A glutamate on a helix of the target, a bacterial mRNA interferase, stood out at this site because it met both an aromatic ring and the backbone of the nanobody's CDR2 loop.

Target sequence: MMRRGDIHAVDLDPGRGSEANKRRPAIIVSNDAANATAARLGRGVLTVVPVTSNIDRVYPFQVLLPAAVTGLARDSKAQAEQVRSIAVERVGERLGVVPNAIMLEVADALRLHLGL

Starting nanobody: EVQLVESGGGLVQAGGSLRLSCVASGITFYFWSMAWYRQPPGNERDWVATIFRRATLYADSVKGRFTVSRDNAKNTLYLQMNSLEPEDTATYYCWDAVANIWGQGTLVTVSS

The two are predicted to dock like this:
């Protein structure tokens, strides 16, 4: 249902300043045991990485998401610096999936940004 | 500042091969965040391939026919294009996604 690597529409409002906001695609990055529990209970949180179609620059803590391999409508990028917890109720329809090879890049971007 | 210069384009018969080069110059060069795009005449720029740290991914339309490689000593990214088809006719660009720098493009024309 909601699995790590899936791309869902999520409601990120309200946001402040430079935070990602609005309803936009996001990659589920929380582990599937946690995802399944939140889905079963109908409450709890998931961890997501927001996605934007603004690819004017893709920083080392961001990852290019080509539309052709993800199912997104436009070439996009994952913004690991915008990683956040969201309530499961904010998760909408599935828009696509990130191939495993790109999910490794997302993991590297998170490690880089979080100093791990 | 990074500059990218593509070369190797030209006219080729269907079924033929070409190798494109993208030479990077400047103080920063990171192969694993670079991509090839192409713009067919009268159309938008289409993704062709991206070289990531652990893998290279290709558009379905070119998979098996195109291969990206690199030569770190020469700061050069290559696109080997085999079994070319008229639908591959386009201006090909390399892109450094970290620096947000595009090359000027090199025209590939595939005749039937």
């Amino acid at each position: 249902m909601m699995r790590r690597g899936d791309i869902h529409a999520v409601d990120l409002d309200p946001g402040r300043g430079s935070e990602a906001n609005k309803r936009r695609p996001a990659i589920i990055v929380s582990n599937d045991a946690a995802n399944a529990t939140a889905a079963r209970l109908g409450r709890g949180v998931l961890t997501v990485v927001p996605v934007t179609s603004n690819i004017d620059r893709v920083y080392p803590f961001q990852v290019l998401l080509p539309a052709a391999v993800t199912g997104l409508a436009r070439d996009s990028k994952a913004q690991a610096e915008q990683v956040r917890s969201i309530a499961v109720e904010r998760v909408g329809e599935r828009l696509g999936v990130v191939p495993n090879a790109i999910m490794l890049e997302v993991a590297d971007a998170l490690r880089l940004h979080l100093g791990l | 500042e990074v500059q990218l210069v593509e070369s190797g384009g030209g006219l080729v018969q269907a079924g033929g091969s070409l190798r494109l080069s993208c030479v990077a110059s400047g103080i920063t060069f990171y192969f694993w965040s670079m991509a090839w795009y192409r713009q067919p005449p009268g159309n938008e720029r289409d993704w062709v391939a991206t070289i990531f740290r652990r893998a290279t991914l290709y558009a379905d339309s070119v998979k098996g026919r195109f291969t990206v490689s690199r030569d770190n000593a020469k700061n050069t990214l290559y696109l080997q294009m085999n079994s070319l088809e008229p639908e591959d006719t386009a201006t090909y660009y390399c892109w450094d996604a970290v620096a947000n720098i595009w090359g000027q493009g090199t025209l590939v024309t595939v005749s039937s």

That residue was the target's Glu105, with Ile102, Leu104 and Asp108 on the same helix. The binder's CDR3 lay along the target loop from Ile55 to Val58, while its framework reached the target's Pro66, Ala68, Val69 and Asp75. Numbering runs sequentially along each chain and follows no antibody scheme. All structures and effects described here were computed, with none measured in the lab. Each round made one substitution in the parent sequence, meaning the best design up to that point.

## Round 1: Arg53 to Ser

Changing the binder's arginine 53 to serine was expected to hurt. This CDR2 residue had hydrogen bonded through its backbone to the target's Glu105. Serine could in principle keep that bond, but the variant had no reliable placement, suggesting that the long, positive side chain mattered beside the acidic helix.

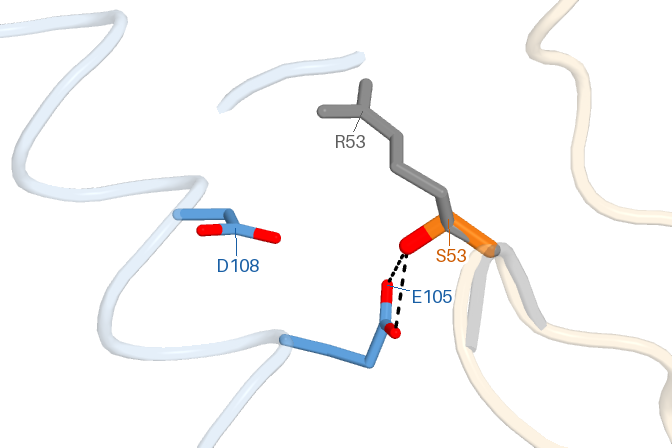
Arginine 53 to serine near the target's Glu105 and Asp108, with the old side chain gray, the new one orange and target residues blue. Dashes in these pictures mark polar contacts in a single prediction; only those that persist from model to model count as bonds in the text.

## Round 2: Arg53 to Gly

Arginine 53 to glycine was expected to hurt badly, and the complex could not be modelled with confidence. Besides removing the charge, glycine may have loosened the stretch of binder backbone that bonded to the target's Glu105.

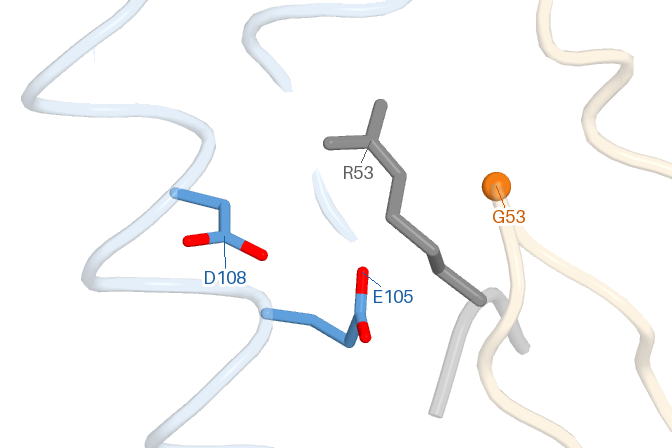
Arginine 53 to glycine, with the target's Glu105 and Asp108.

## Round 3: Arg53 to Trp

The substitution of arginine 53 to tryptophan was also expected to hurt severely. Its position against the target was uncertain, so no new contacts could be assigned. Bulk alone apparently could not replace a flexible cation near the target's Glu105 and Asp108.

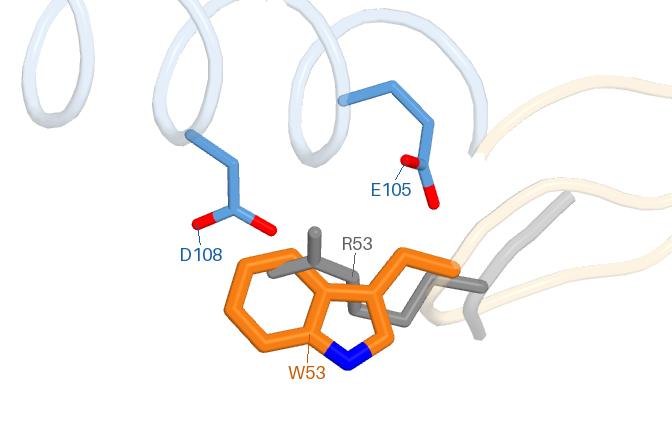
Arginine 53 to tryptophan beside the target's Glu105 and Asp108.

## Round 4: Phe52 to Arg

Switching the binder's phenylalanine 52 to arginine was expected to hurt. The CDR2 ring had rested against the target's Ile102 and Glu105, whereas the variant gave no trustworthy arrangement. Arginine can pair with glutamate, but it probably made a poor cover for the hydrophobic isoleucine.

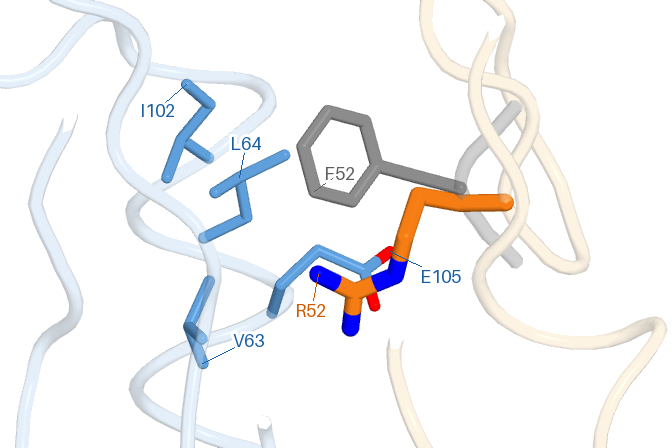
Phenylalanine 52 to arginine, overlaid on the parent's pose, with the target's Val63, Leu64, Ile102 and Glu105.

## Round 5: Leu57 to Phe

Further along CDR2, leucine 57 to phenylalanine was expected to hurt a great deal. Leucine had made a hydrophobic contact with the target's Ile102, and with the ring in its place the binding mode became unclear. The larger, more rigid group may not have fitted.

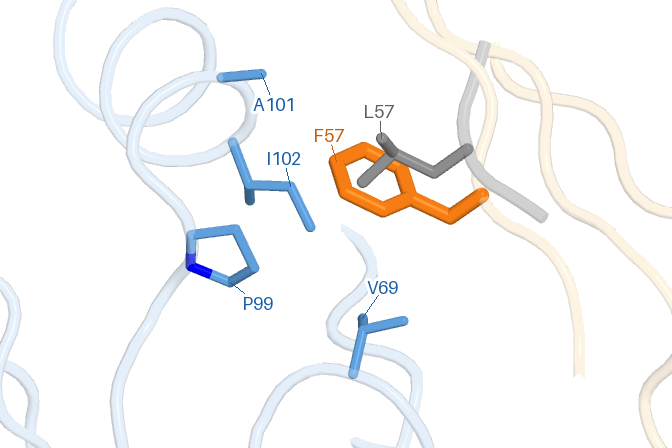
Leucine 57 to phenylalanine near the target's Val69, Pro99, Ala101 and Ile102.

## Round 6: Val98 to Glu

In CDR3, valine 98 to glutamate was expected to help, and this variant became the parent sequence. Glutamate kept valine's backbone hydrogen bond to the target's Arg57 and added packing against the target's Pro60. Its longer reach plausibly explained the gain. A negative charge near that arginine may also have suited the site, although no salt bridge appeared.

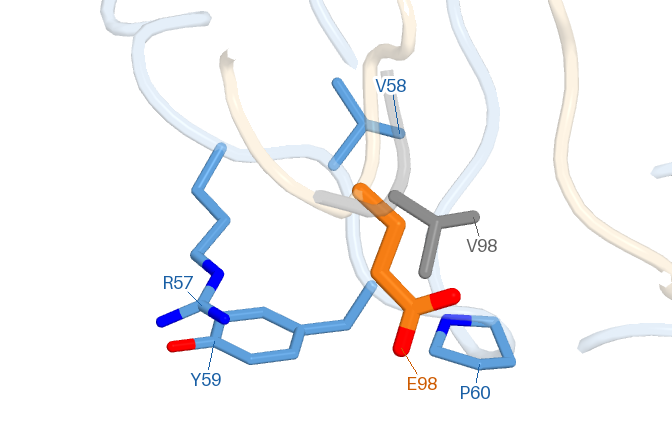
Valine 98 to glutamate along the target's Arg57, Val58, Tyr59 and Pro60.

## Round 7: Ala55 to Trp

Enlarging the binder's alanine 55 to tryptophan was expected to hurt greatly. This CDR2 alanine had only grazed the target's Ala101 and Glu105, and the variant could not be placed reliably. Light contact need not mean spare room, and the indole may have crowded the helix.

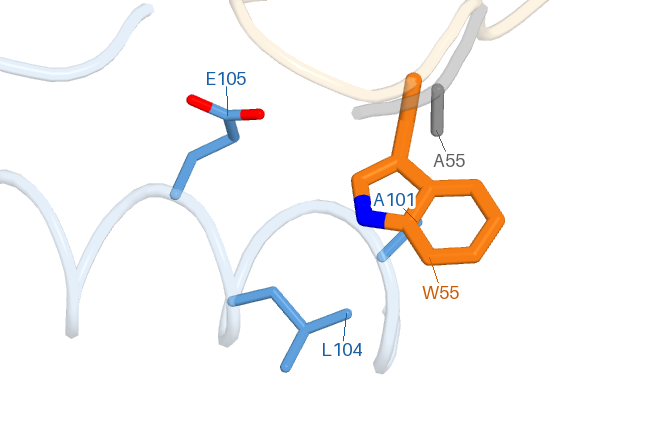
Alanine 55 to tryptophan beside the target's Ala101, Leu104 and Glu105.

## Round 8: Arg53 to Lys

Arginine 53 to lysine was expected to make little difference, so arginine stayed. In the current parent sequence, Arg53 had a salt bridge as well as its backbone bond to the target's Glu105. Lysine instead paired with the target's Asp108, and the binder's Asn100 gained packing on the target's Arg57. Set against serine, glycine and tryptophan, this suggested that positive charge mattered more than the exact acidic partner.

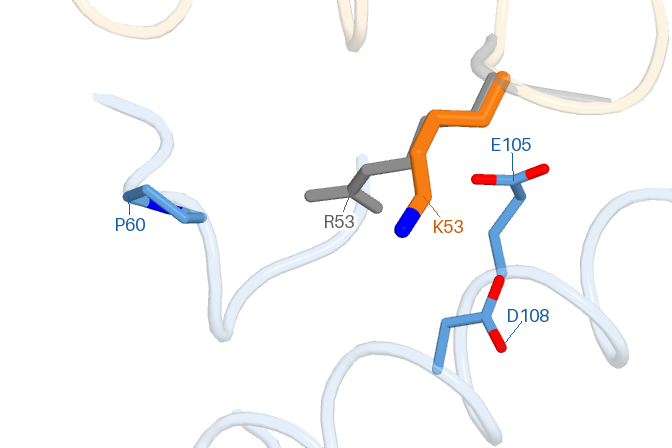
Arginine 53 to lysine, with the target's Pro60, Glu105 and Asp108.

## Round 9: Phe52 to Tyr

Taking phenylalanine 52 to tyrosine was expected to help, and it was carried forward with Glu98. The ring still lay against the target's Ile102 and Glu105, and it now hydrogen bonded to the backbone of the target's Leu64. The hydroxyl likely supplied a polar anchor to that strand without sacrificing packing on the helix.

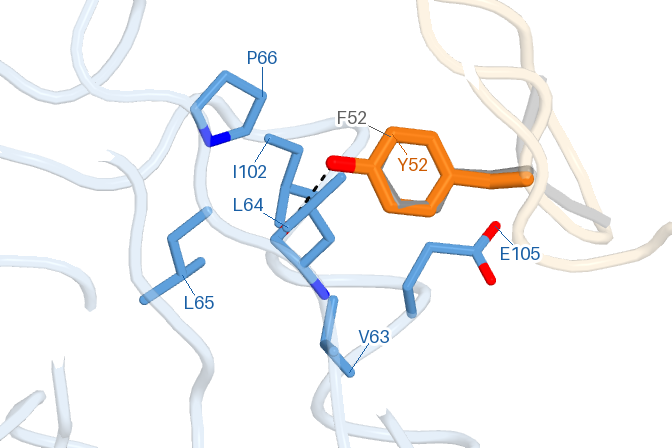
Phenylalanine 52 to tyrosine among the target's Val63 through Pro66, Ile102 and Glu105.

## Round 10: Arg54 to Glu

Reversing a CDR2 charge, arginine 54 to glutamate, was expected to hurt severely. Arginine had packed on the target's Leu104 and Glu105, bonded to Glu105 through its own backbone and formed a salt bridge with Asp108. The variant had no dependable binding geometry. Although the target's Arg111 was nearby and might have welcomed an acid, losing the salt bridge and facing the helix's carboxylates probably outweighed that.

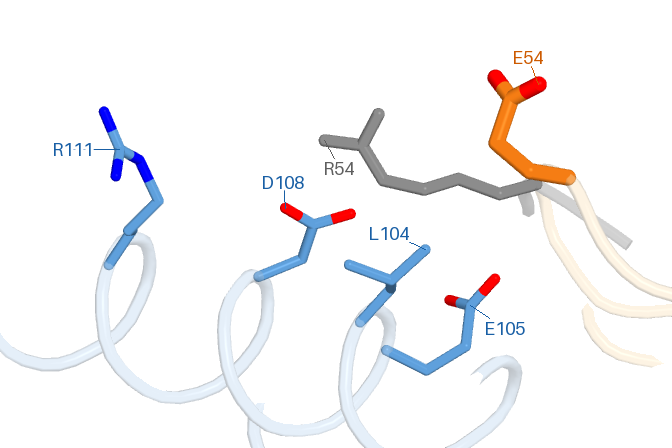
Arginine 54 to glutamate near the target's Leu104, Glu105, Asp108 and Arg111.

## Round 11: Asn100 to Thr

Asparagine 100 to threonine, in CDR3, was expected to hurt badly. Asparagine had packed on the target's Asp56 and Arg57 and hydrogen bonded to the Asp56 backbone. Threonine retained these contacts and added a bond to the Arg57 backbone, so the contacts did not explain the loss.

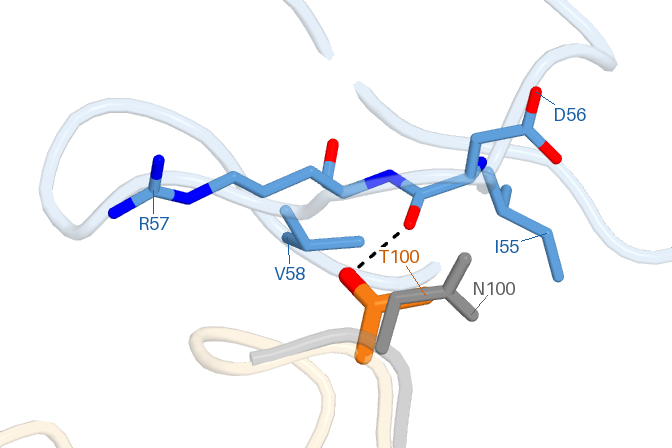
Asparagine 100 to threonine against the target's Ile55, Asp56, Arg57 and Val58.

## Round 12: Tyr58 to Asp

Converting the binder's tyrosine 58 to aspartate was expected to hurt. Both residues merely brushed the target's Val69, leaving no clear cause at the interface. The aromatic ring may have supported CDR2 itself.

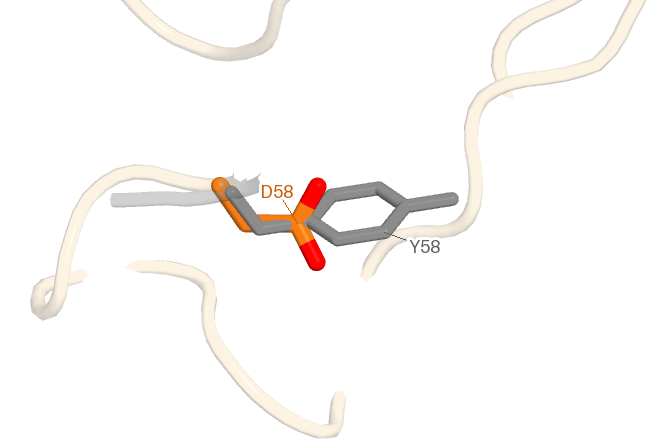
Tyrosine 58 to aspartate, with no target residue close enough to draw.

## Round 13: Leu57 to Trp

Leucine 57 to tryptophan was expected to hurt greatly. In this parent sequence, the binder's leucine touched the target's Pro99 and Ile102, while the variant's placement was unresolved. Together with the phenylalanine result, this pointed to a space poorly shaped for aromatic rings.

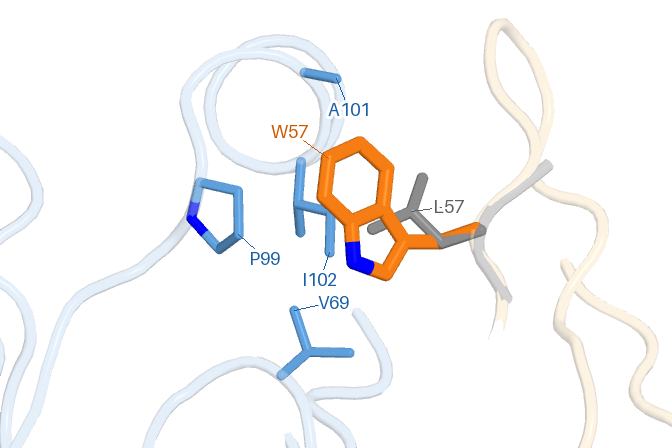
Leucine 57 to tryptophan near the target's Val69, Pro99, Ala101 and Ile102.

## Round 14: Tyr52 to Arg

The substitution of tyrosine 52 to arginine was expected to hurt a great deal, and no convincing complex emerged. It removed both the ring that lay on the target's Ile102 and Glu105 and the hydroxyl that reached the Leu64 backbone. As in round 4, the position appeared to need an aromatic face more than a charge.

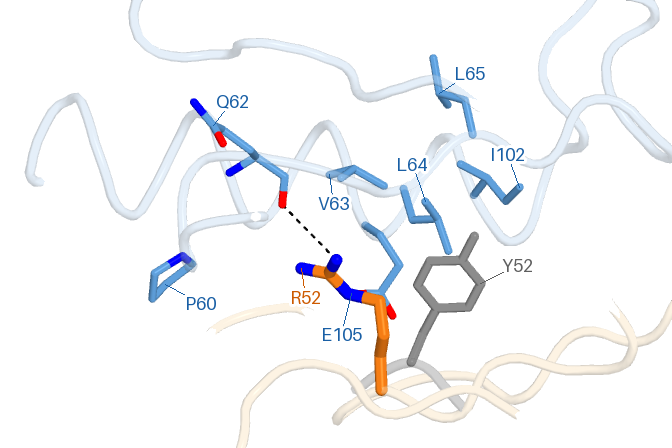
Tyrosine 52 to arginine among target residues including Val63, Leu64, Ile102 and Glu105.

## Round 15: Tyr30 to Asn

In CDR1, tyrosine 30 to asparagine was expected to help, and it joined Glu98 and Tyr52 in the parent sequence. Neither residue made a consistent contact with the target, so the interface offered no explanation. An indirect effect on loop shape was one possibility.

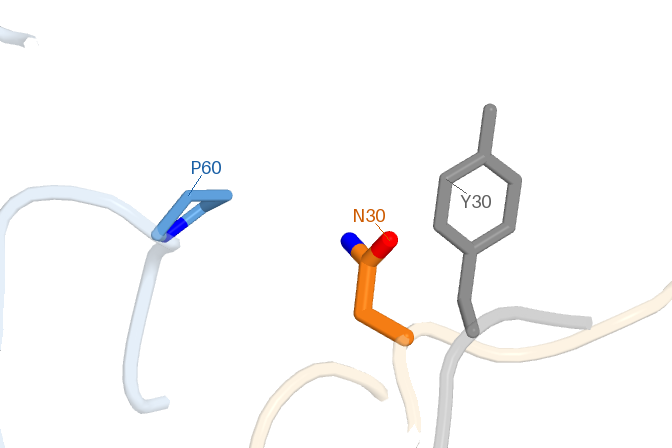
Tyrosine 30 to asparagine, shown with the target's Pro60.

## Round 16: Leu57 to Ile

Changing the binder's leucine 57 to isoleucine was expected to help, and the substitution was kept. Contact with the target's Ile102 remained, while packing shifted from its Pro99 to its Val69. Isoleucine is the same size as leucine but branches closer to the backbone, so a better shape match was the likely reason, achieved without the bulk of the aromatic variants.

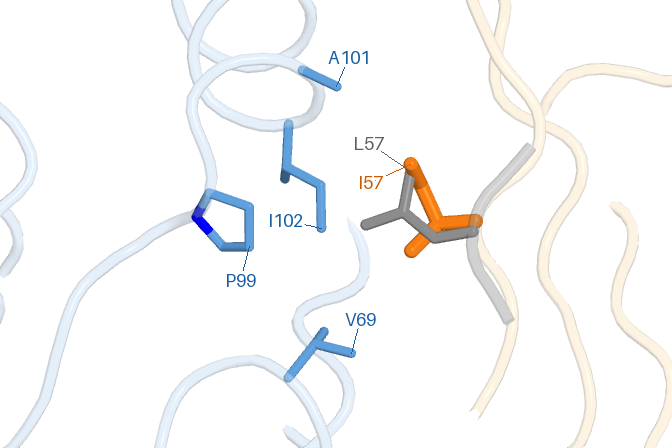
Leucine 57 to isoleucine beside the target's Val69, Pro99, Ala101 and Ile102.

## Round 17: Ala99 to Arg

Alanine 99 to arginine was expected neither to help nor to hurt, and alanine was retained. Although its CDR3 neighbours engaged the target, this position had no lasting contact with either side chain, which probably explained its tolerance.

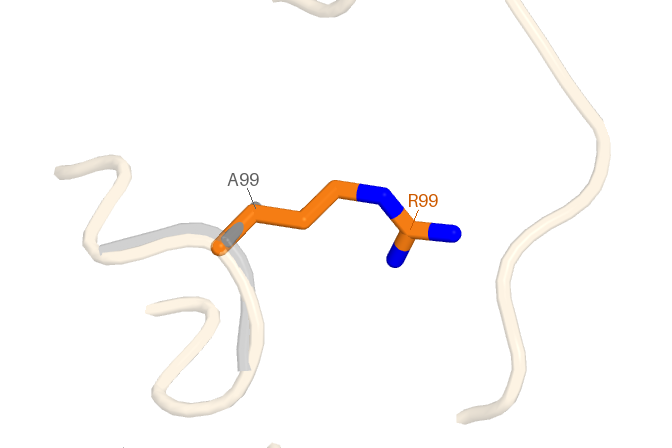
Alanine 99 to arginine, with no target residue near enough to show.

## Round 18: Phe31 to Asp

Phenylalanine 31 to aspartate was expected to be roughly neutral and was not carried forward. This CDR1 position made no stable contact with the target before or after. Elsewhere, the binder's Trp32 gained packing on the target's Pro60 and the binder's Ala55 gained a backbone hydrogen bond to the target's Glu105, without a net predicted benefit.

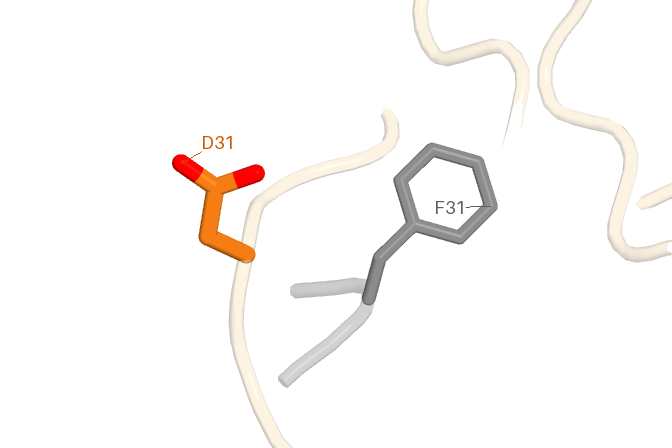
Phenylalanine 31 to aspartate, with no target residue within drawing range.

## The best design and what the target favored

The best design overall: EVQLVESGGGLVQAGGSLRLSCVASGITFNFWSMAWYRQPPGNERDWVATIYRRATIYADSVKGRFTVSRDNAKNTLYLQMNSLEPEDTATYYCWDAEANIWGQGTLVTVSS

It combined tyrosine 30 to asparagine, phenylalanine 52 to tyrosine, leucine 57 to isoleucine and valine 98 to glutamate. Together these were expected to help greatly relative to the starting nanobody, and the interface was modelled with confidence.

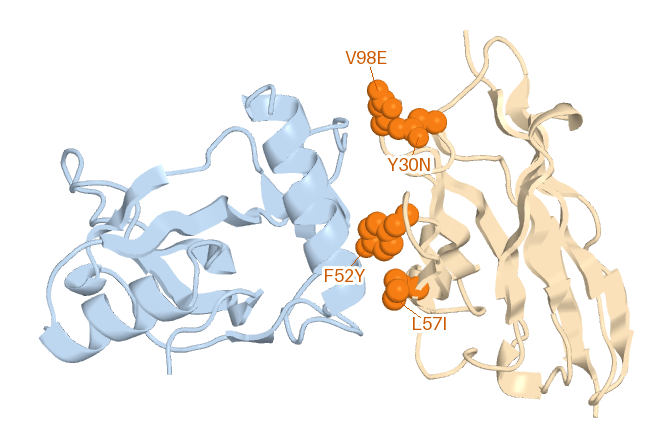
The final complex, with the target pale blue, the binder pale orange and the side chains that differ from the start as orange spheres.

The predictions favored a CDR2 that matched both the acidic and the hydrophobic parts of the target helix. On the binder, that meant arginine or lysine at 53 and arginine at 54, facing the target's Glu105 and Asp108. It also meant tyrosine at 52 to link the target's Ile102 with its Leu64 backbone, and isoleucine at 57 against the target's Val69 and Ile102.

In CDR3, they favored Glu98 beside the target's Arg57 and Pro60, and Asn100 on its Asp56 and Arg57. Other binder contacts persisted but were never varied: Ala97 paired backbones with the target's Val58, Trp95 and Thr50 covered its Leu64, Trp47 lay on its Pro66, Ala68 and Val69, and Tyr37 bonded to its Asp75. Away from these contacts, asparagine was preferred to tyrosine at binder position 30, for unclear reasons.

The binder substitutions that the predictions argued against were arginine at 52, loss of the positive charge at 53, glutamate at 54, tryptophan at 55, aromatic rings at 57, aspartate at 58 and threonine at 100.